Researcher: The target is an MBL fold metallo-hydrolase from Pseudomonas.

Target sequence: MEPKHVEHLLISVEPHERRMSHWVYAPRVVDTRDGRVLLDLGGGPWDLVSTAQSATAVELLLRQYPGDREAVCLSICLADNSLWLGNCRVAAGDIPGALERAQA

Starting minibinder sequence: NNDYEAKIEIEKKRDGEGAFITIFVVFFSKSGKKPPKRIIIVMNAEELTEEQKKFVREIIEKHFEEYKRQ

In silico complex, binder last:
């Protein structure tokens, strides 16, 4: 059976004005095959600094605004759309809390 | 009313685990009346078929129209 995993992953990055015309570009990730939203950080403080892509995963480098804390890497496994912080799988509903804990 | 534009970049990479194509799209207002929007489309493929190219174009066009309406 040929896998139909996320060969069609759409990451949209929406600007959200924070204070004093500062923009946070928070990502929203959708599986384009069925329209399922895998991750939506819109309206929050997590700015997408960069992405890295491989055949097995998409990595999102996120930094919390405001401040200058180090960025946190959130990974999306292309085989099953699971979300990972390091080697720990995280449910989508837990992502904001997990991101804050990882940054501490 | 030709104030909006889309810029598209395509990156092809191969690593030890396979090949993928990443399409980076930036929608922007030439006059600067709203901030740009970005979308990134990741395809696990060495080359896109004509059907996949059509699918990608349709995604880009849909989001471009959405950007213009926001």
């Amino acid at each position: 059976m040929e896998p139909k995993h996320v060969e069609h992953l759409l990451i949209s990055v929406e600007p959200h004005e924070r204070r004093m015309s500062h923009w946070v570009y928070a990502p929203r990730v959708v599986d384009t095959r069925d329209g399922r939203v895998l991750l939506d950080l819109g309206g929050g403080p997590w700015d997408l600094v960069s992405t890295a892509q491989s055949a097995t995963a998409v990595e999102l480098l996120l930094r919390q605004y405001p401040g200058d804390r180090e960025a946190v890497c959130l990974s999306i496994c292309l085989a099953d759309n699971s979300l990972w912080l390091g080697n720990c799988r995280v449910a989508a509903g837990d992502i904001p809390g997990a991101l804050e804990r990882a940054q501490a | 009313n030709n104030d909006y534009e889309a810029k598209i970049e395509i990156e092809k990479k191969r690593d030890g685990e396979g090949a993928f194509i990443t399409i980076f799209v930036v929608f922007f207002s030439k006059s600067g009346k709203k901030p740009p929007k970005r979308i990134i489309i990741v395809m696990n493929a060495e080359e896109l078929t004509e059907e996949q190219k059509k699918f990608v174009r349709e995604i880009i066009e849909k989001h471009f129209e959405e950007y213009k309406r926001q």

None of these binders has been made or tested; all structures and binding effects are predictions.

Is I40L predicted to give the target a stronger partner than the starting design, our first reference?

Modeller: No, a weaker one. Leucine keeps position 40, in the binder's third strand, hydrophobic but lacks isoleucine's beta branching, which generally suits strands. Neither design has a reliable placement on the target, so contacts cannot explain the drop.

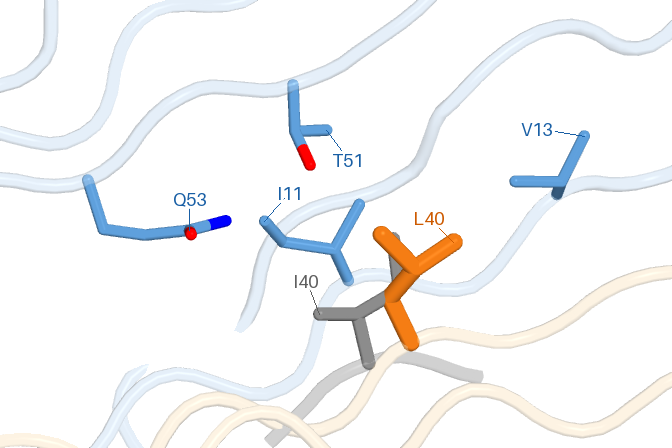
I40L with target Ile11, Val13, Thr51 and Gln53, showing the old side chain in gray, the new one in orange and target residues in blue. The close-ups each come from a single predicted structure, whose polar contacts are dashed; the text goes by what most predictions agree on, which may be fewer bonds.

Researcher: For the R38K mutant, which way does predicted binding move?

Modeller: Neither way to speak of, so the reference stands. Lysine preserves the positive charge at this third-strand position, and how the binder meets the target remains uncertain.

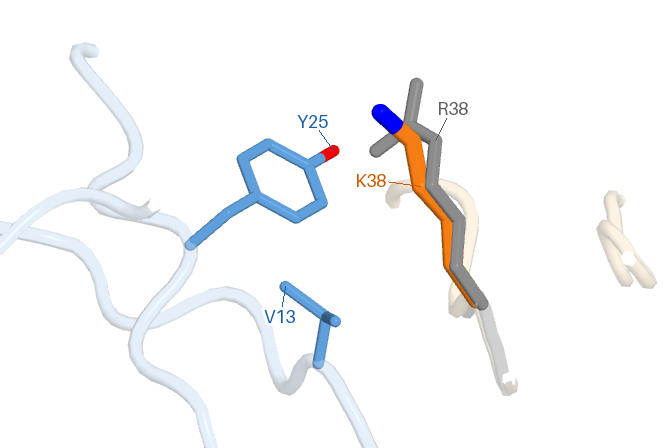
R38K with target Val13 and Tyr25.

Researcher: If K37R+I40V were built, would it be expected to bind better than the reference?

Modeller: Probably not; it would fall short. In the third strand, position 37 stays positive while position 40 gets a smaller hydrophobic side chain. With no trustworthy complex before or after, neither mutation can be singled out, and both are dropped.

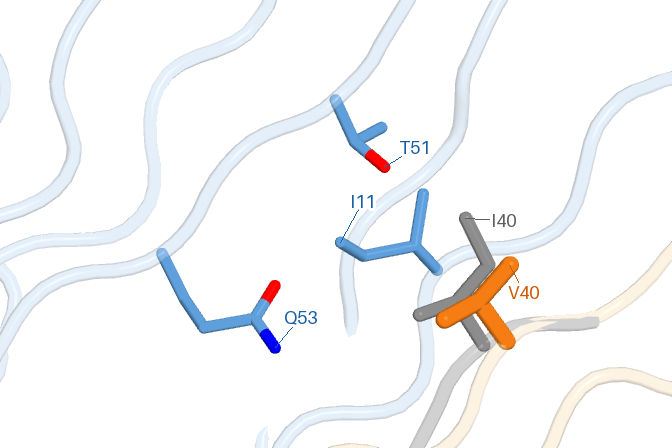
I40V with target Ile11, Thr51 and Gln53.

Researcher: Could you check whether D15T+I39W makes a stronger predicted partner?

Modeller: It makes a weaker one, so the starting design stays. The binder's first strand loses a negative charge and its third gains a bulky aromatic ring. There is still no dependable binding geometry to show why this hurts.

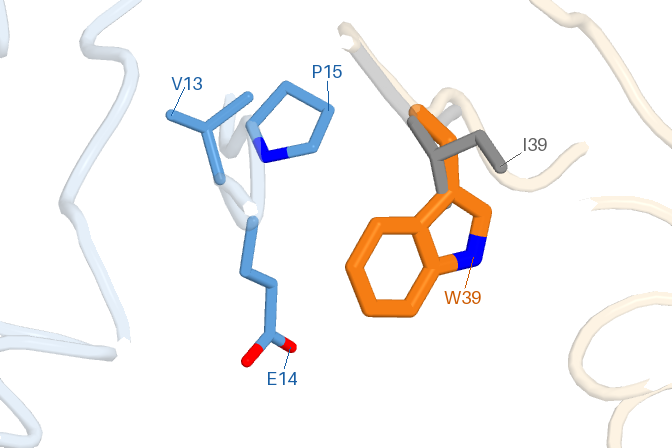
I39W with target Val13, Glu14 and Pro15, the old binder laid onto the mutant's pose.

Researcher: What is the direction of any change in modelled binding for V42P+N44Q?

Modeller: Upward, by a large margin, and this mutant becomes the reference. The binder now has a well-defined position, with both new third-strand residues at the interface. Pro42 rests against target Gln53 and Val58. Gln44 touches target Glu7 and Ala55 and hydrogen-bonds to the backbone of Ser54 and Ala55.

Proline may fix the strand in a shape that fits, and glutamine may reach backbone groups that the shorter asparagine cannot. Because they arrive together, the credit belongs to the pair.

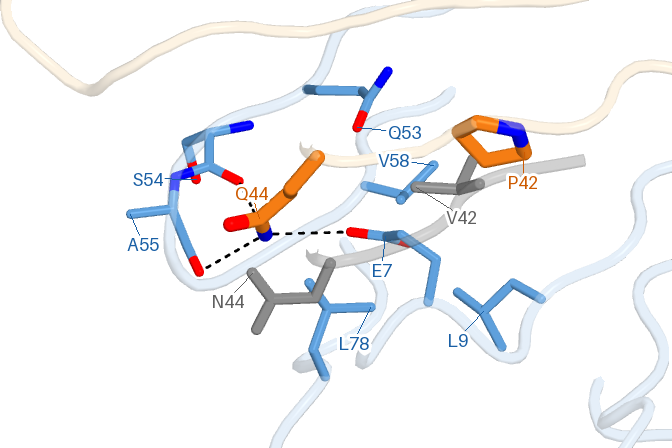
V42P+N44Q with target Glu7, Gln53, Ser54, Ala55 and Val58.

Researcher: Would P42L be expected to outdo this new reference?

Modeller: Probably not; it would fall behind, so Pro42 stays. Leucine still touches target Gln53, trades Val58 for Leu78, and makes a backbone hydrogen bond with target Leu9. However, binder Glu17 loses its hold on target Ser54 and Ala55, and binder Ile21 loses its backbone hydrogen bond to target Gln53. The larger, more flexible residue may shift the binder at the expense of those contacts.

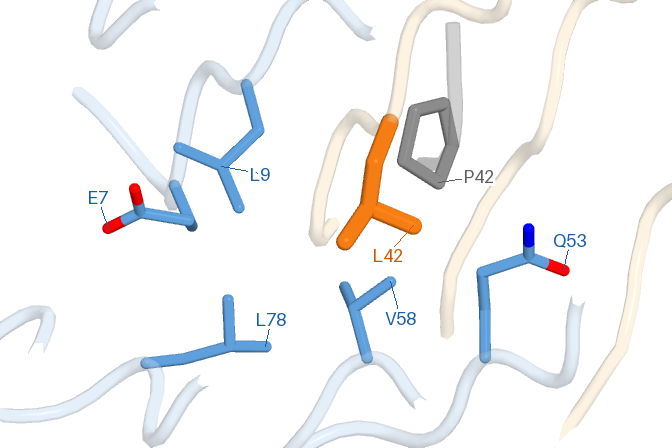
P42L with target Leu9, Gln53, Val58 and Leu78.

Researcher: Does K37N give the target a stronger partner in the predictions?

Modeller: No, an equivalent one, and it is not kept. Third-strand Lys37 forms a salt bridge with target Glu14; neutral asparagine keeps the contact without the charge pairing. Meanwhile, binder Gln52 gains contact with target Glu7. Either the salt bridge contributes little or that gain offsets it.

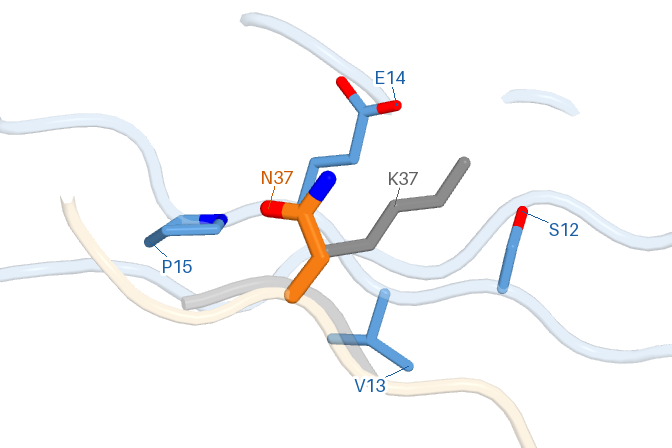
K37N with target Ser12, Val13, Glu14 and Pro15.

Researcher: For E17Y, which way does computed binding go?

Modeller: Downward, so Glu17 remains. From a binder loop, the glutamate lies against target Ser54 and hydrogen-bonds to the backbone of Ala55. Tyrosine loses both interactions and only grazes Ala55. Its rigid ring probably cannot present a polar group where the flexible glutamate does.

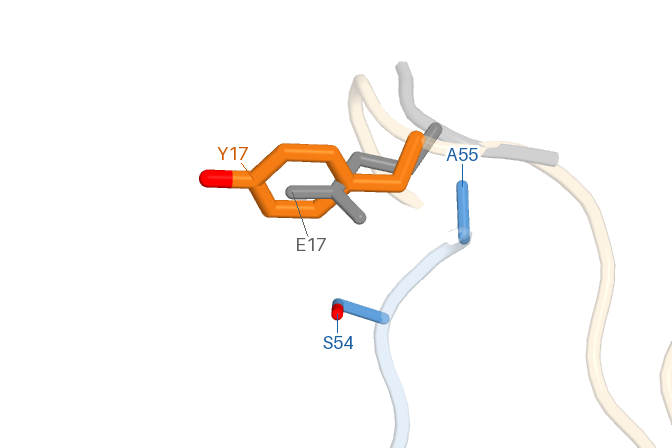
E17Y with target Ser54 and Ala55.

Researcher: Assuming I40K were built, would it beat the reference on predicted binding?

Modeller: Probably not; it would fall far short, and it is discarded. Binder Ile40 sits against target Ile11, and their backbones hydrogen-bond as paired strands do. With lysine, the binder can no longer be placed reliably. A charge at this hydrophobic contact plausibly disrupts the pairing.

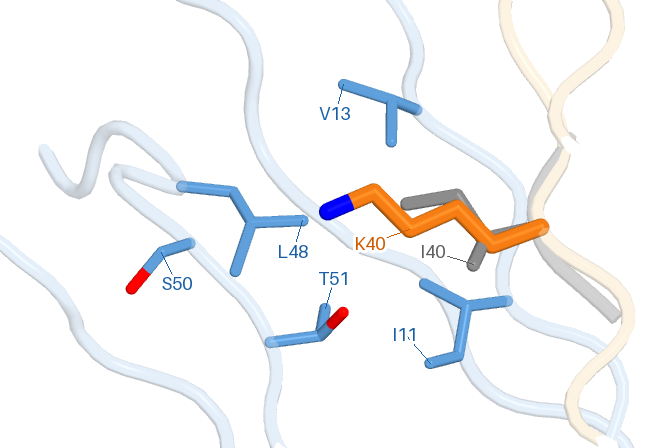
I40K laid onto the earlier design's pose, with target Ile11, Val13, Leu48 and Thr51.

Researcher: Could you check whether F55Y is modelled as a stronger partner?

Modeller: Yes, a stronger one, and it becomes the reference. Phe55, in the binder's first helix, leans on target Thr32. Tyrosine preserves that contact and adds hydrogen bonds to Thr32 and the backbone of target Glu7. Binder Ile59 also comes into contact with Thr32. The site seems to suit a ring with a hydroxyl because polar partners are within reach.

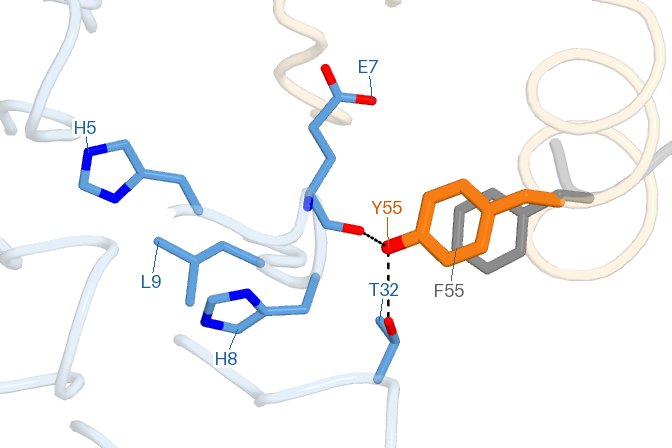
F55Y with target His5, Glu7, His8, Leu9 and Thr32.

Researcher: In which direction does T22S shift predicted binding, if any?

Modeller: There is no clear shift, and Thr22 stays. Both residues hydrogen-bond from the binder's second strand to target Gln53, which suggests that threonine's extra methyl group adds little.

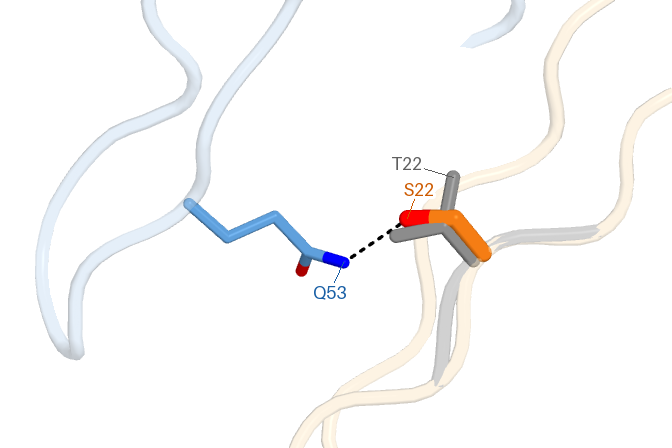
T22S with target Gln53.

Researcher: Would a P42V+Q52N mutant be expected to beat the reference?

Modeller: Probably not; it would trail far behind, so neither mutation is kept. In the reference, binder Pro42 nestles among target Leu9, Gln53 and Val58, while Gln52 in the binder's helix hydrogen-bonds to target Glu7. The mutant has no convincing bound arrangement.

The early designs with Val42 also lack one, which hints that proline matters. Still, the shorter Asn52 may fail to reach Glu7, and the two effects cannot be separated.

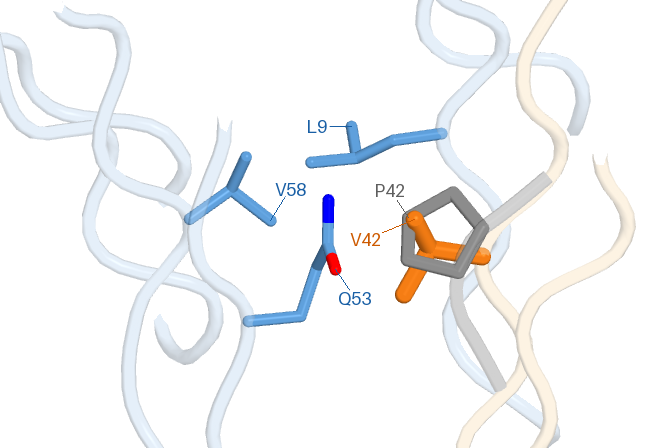
P42V with target Leu9, Gln53 and Val58.

Researcher: Is I41T predicted to be a stronger partner for the target?

Modeller: No, a far weaker one, so Ile41 stays. This third-strand residue only brushes target Leu9 and Leu10, yet threonine leaves the binder's placement unresolved. Such light contacts do not explain so large a loss. Perhaps the hydrophobic side chain supports the binder's own fold.

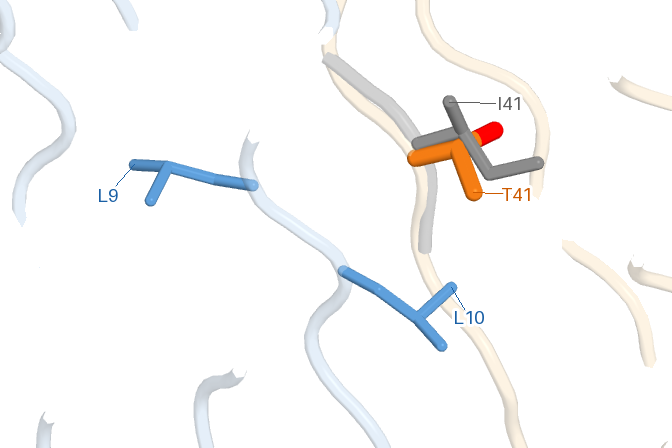
I41T with target Leu9 and Leu10.

Researcher: For I39Y, what is the direction of any change in predicted binding?

Modeller: Upward: it improves, and this mutant is the new reference. Like isoleucine, the third-strand tyrosine lies against target Leu10 and Ser12. Binder Ile41 now settles more fully onto target Leu10, while binder Phe20 loses contact with target Ala55. A broad ring with a polar tip may cover this mixed hydrophobic and polar surface better, though its unchanged partners leave the reason uncertain.

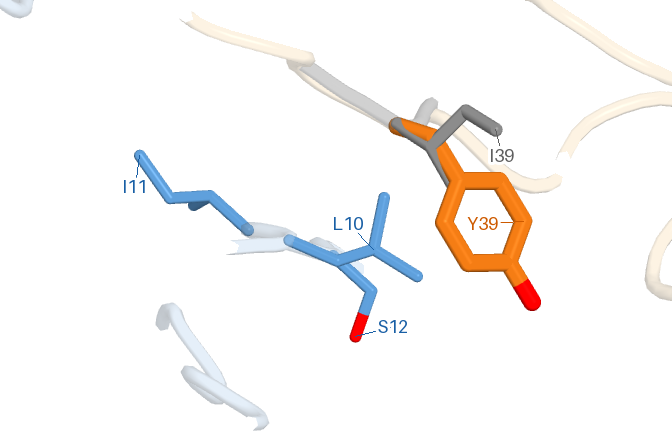
I39Y with target Leu10, Ile11 and Ser12.

Researcher: If I40N were made, would it be expected to bind better than that reference?

Modeller: Probably not; it would be far worse, and Ile40 is retained. Isoleucine provides backbone pairing and side-chain contact with target Ile11, whereas asparagine yields no credible complex. It is polar and generally a poor strand former. Since lysine and even leucine also do worse, this position probably needs isoleucine's shape as well as its hydrophobicity.

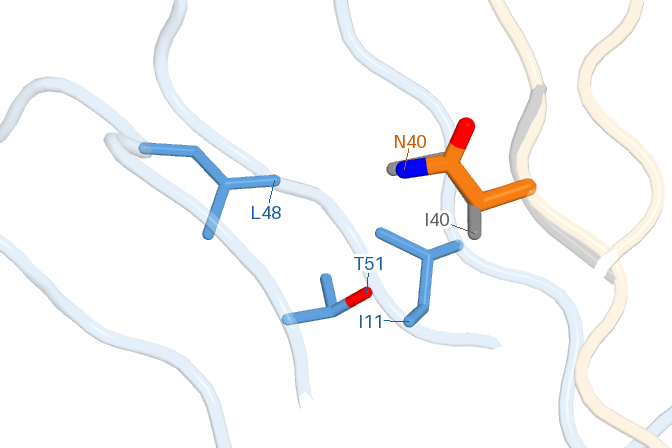
I40N laid onto the earlier design's pose, with target Ile11, Leu48 and Thr51.

Researcher: Does F20Y give the target a stronger predicted partner?

Modeller: No, an equivalent one, so Phe20 stays. In the binder's second strand, tyrosine keeps the contacts with target Gln53 and Ser54, reaches Ala55 and hydrogen-bonds to its backbone. But binder Glu17 and Gln44 both lose their hydrogen bonds to that backbone. Glu17 shifts from target Ser54 to Ala55, and Gln44 gains a hydrogen bond to target Gln53 and contact with Leu78. The gains and losses appear to cancel.

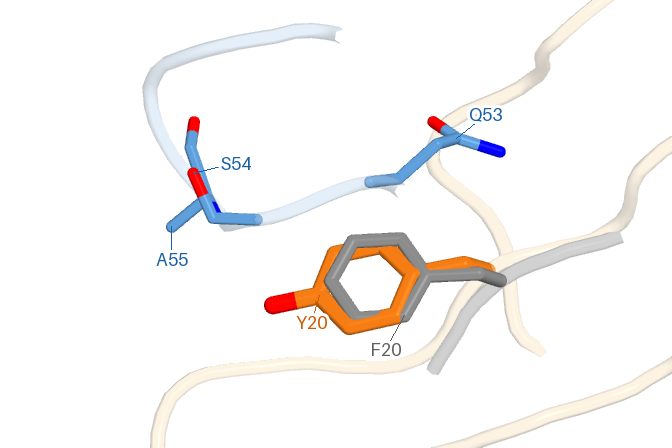
F20Y with target Gln53, Ser54 and Ala55.

Researcher: Which design is best overall?

Modeller: The one carrying I39Y+V42P+N44Q+F55Y. It has a confidently modelled interface and is predicted to bind far better than the start.

Its sequence: NNDYEAKIEIEKKRDGEGAFITIFVVFFSKSGKKPPKRYIIPMQAEELTEEQKKYVREIIEKHFEEYKRQ

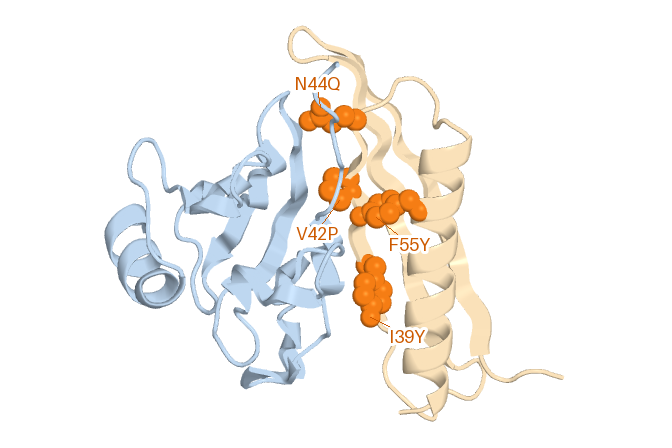
The whole final complex, with the target in pale blue, the binder in pale orange and side chains that differ from the start as orange spheres.

Researcher: What does this target want from a binder?

Modeller: The predictions favor a strand that pairs with the target's own, joining the backbones of binder Arg38 and Ile40 to target Val13 and Ile11. Along that strand they favor isoleucine at 40 and 41, and tyrosine at 39 over target Leu10 and Ser12. They also favor Pro42 together with Gln44, the proline against target Leu9, Gln53 and Val58, and the glutamine reaching the backbone of target Ser54 and Ala55.

Around the strand, they favor well-placed polar groups: binder Tyr55 bonding to target Glu7 and Thr32, and binder Glu17 to the backbone of target Ala55. Binder Ile21 and Thr22 hydrogen-bond to target Gln53, while binder Ile59 and His63 cover target Leu10. There is some latitude, since Tyr20, Ser22 and Asn37 each serve about as well as the binder residues they replace.

The predictions argue against charged or polar residues at 40, threonine at 41, leucine at 40 or 42, tyrosine at 17, and probably valine at 42. They also suggest that a new hydrogen bond is worth little when it displaces those the binder already makes.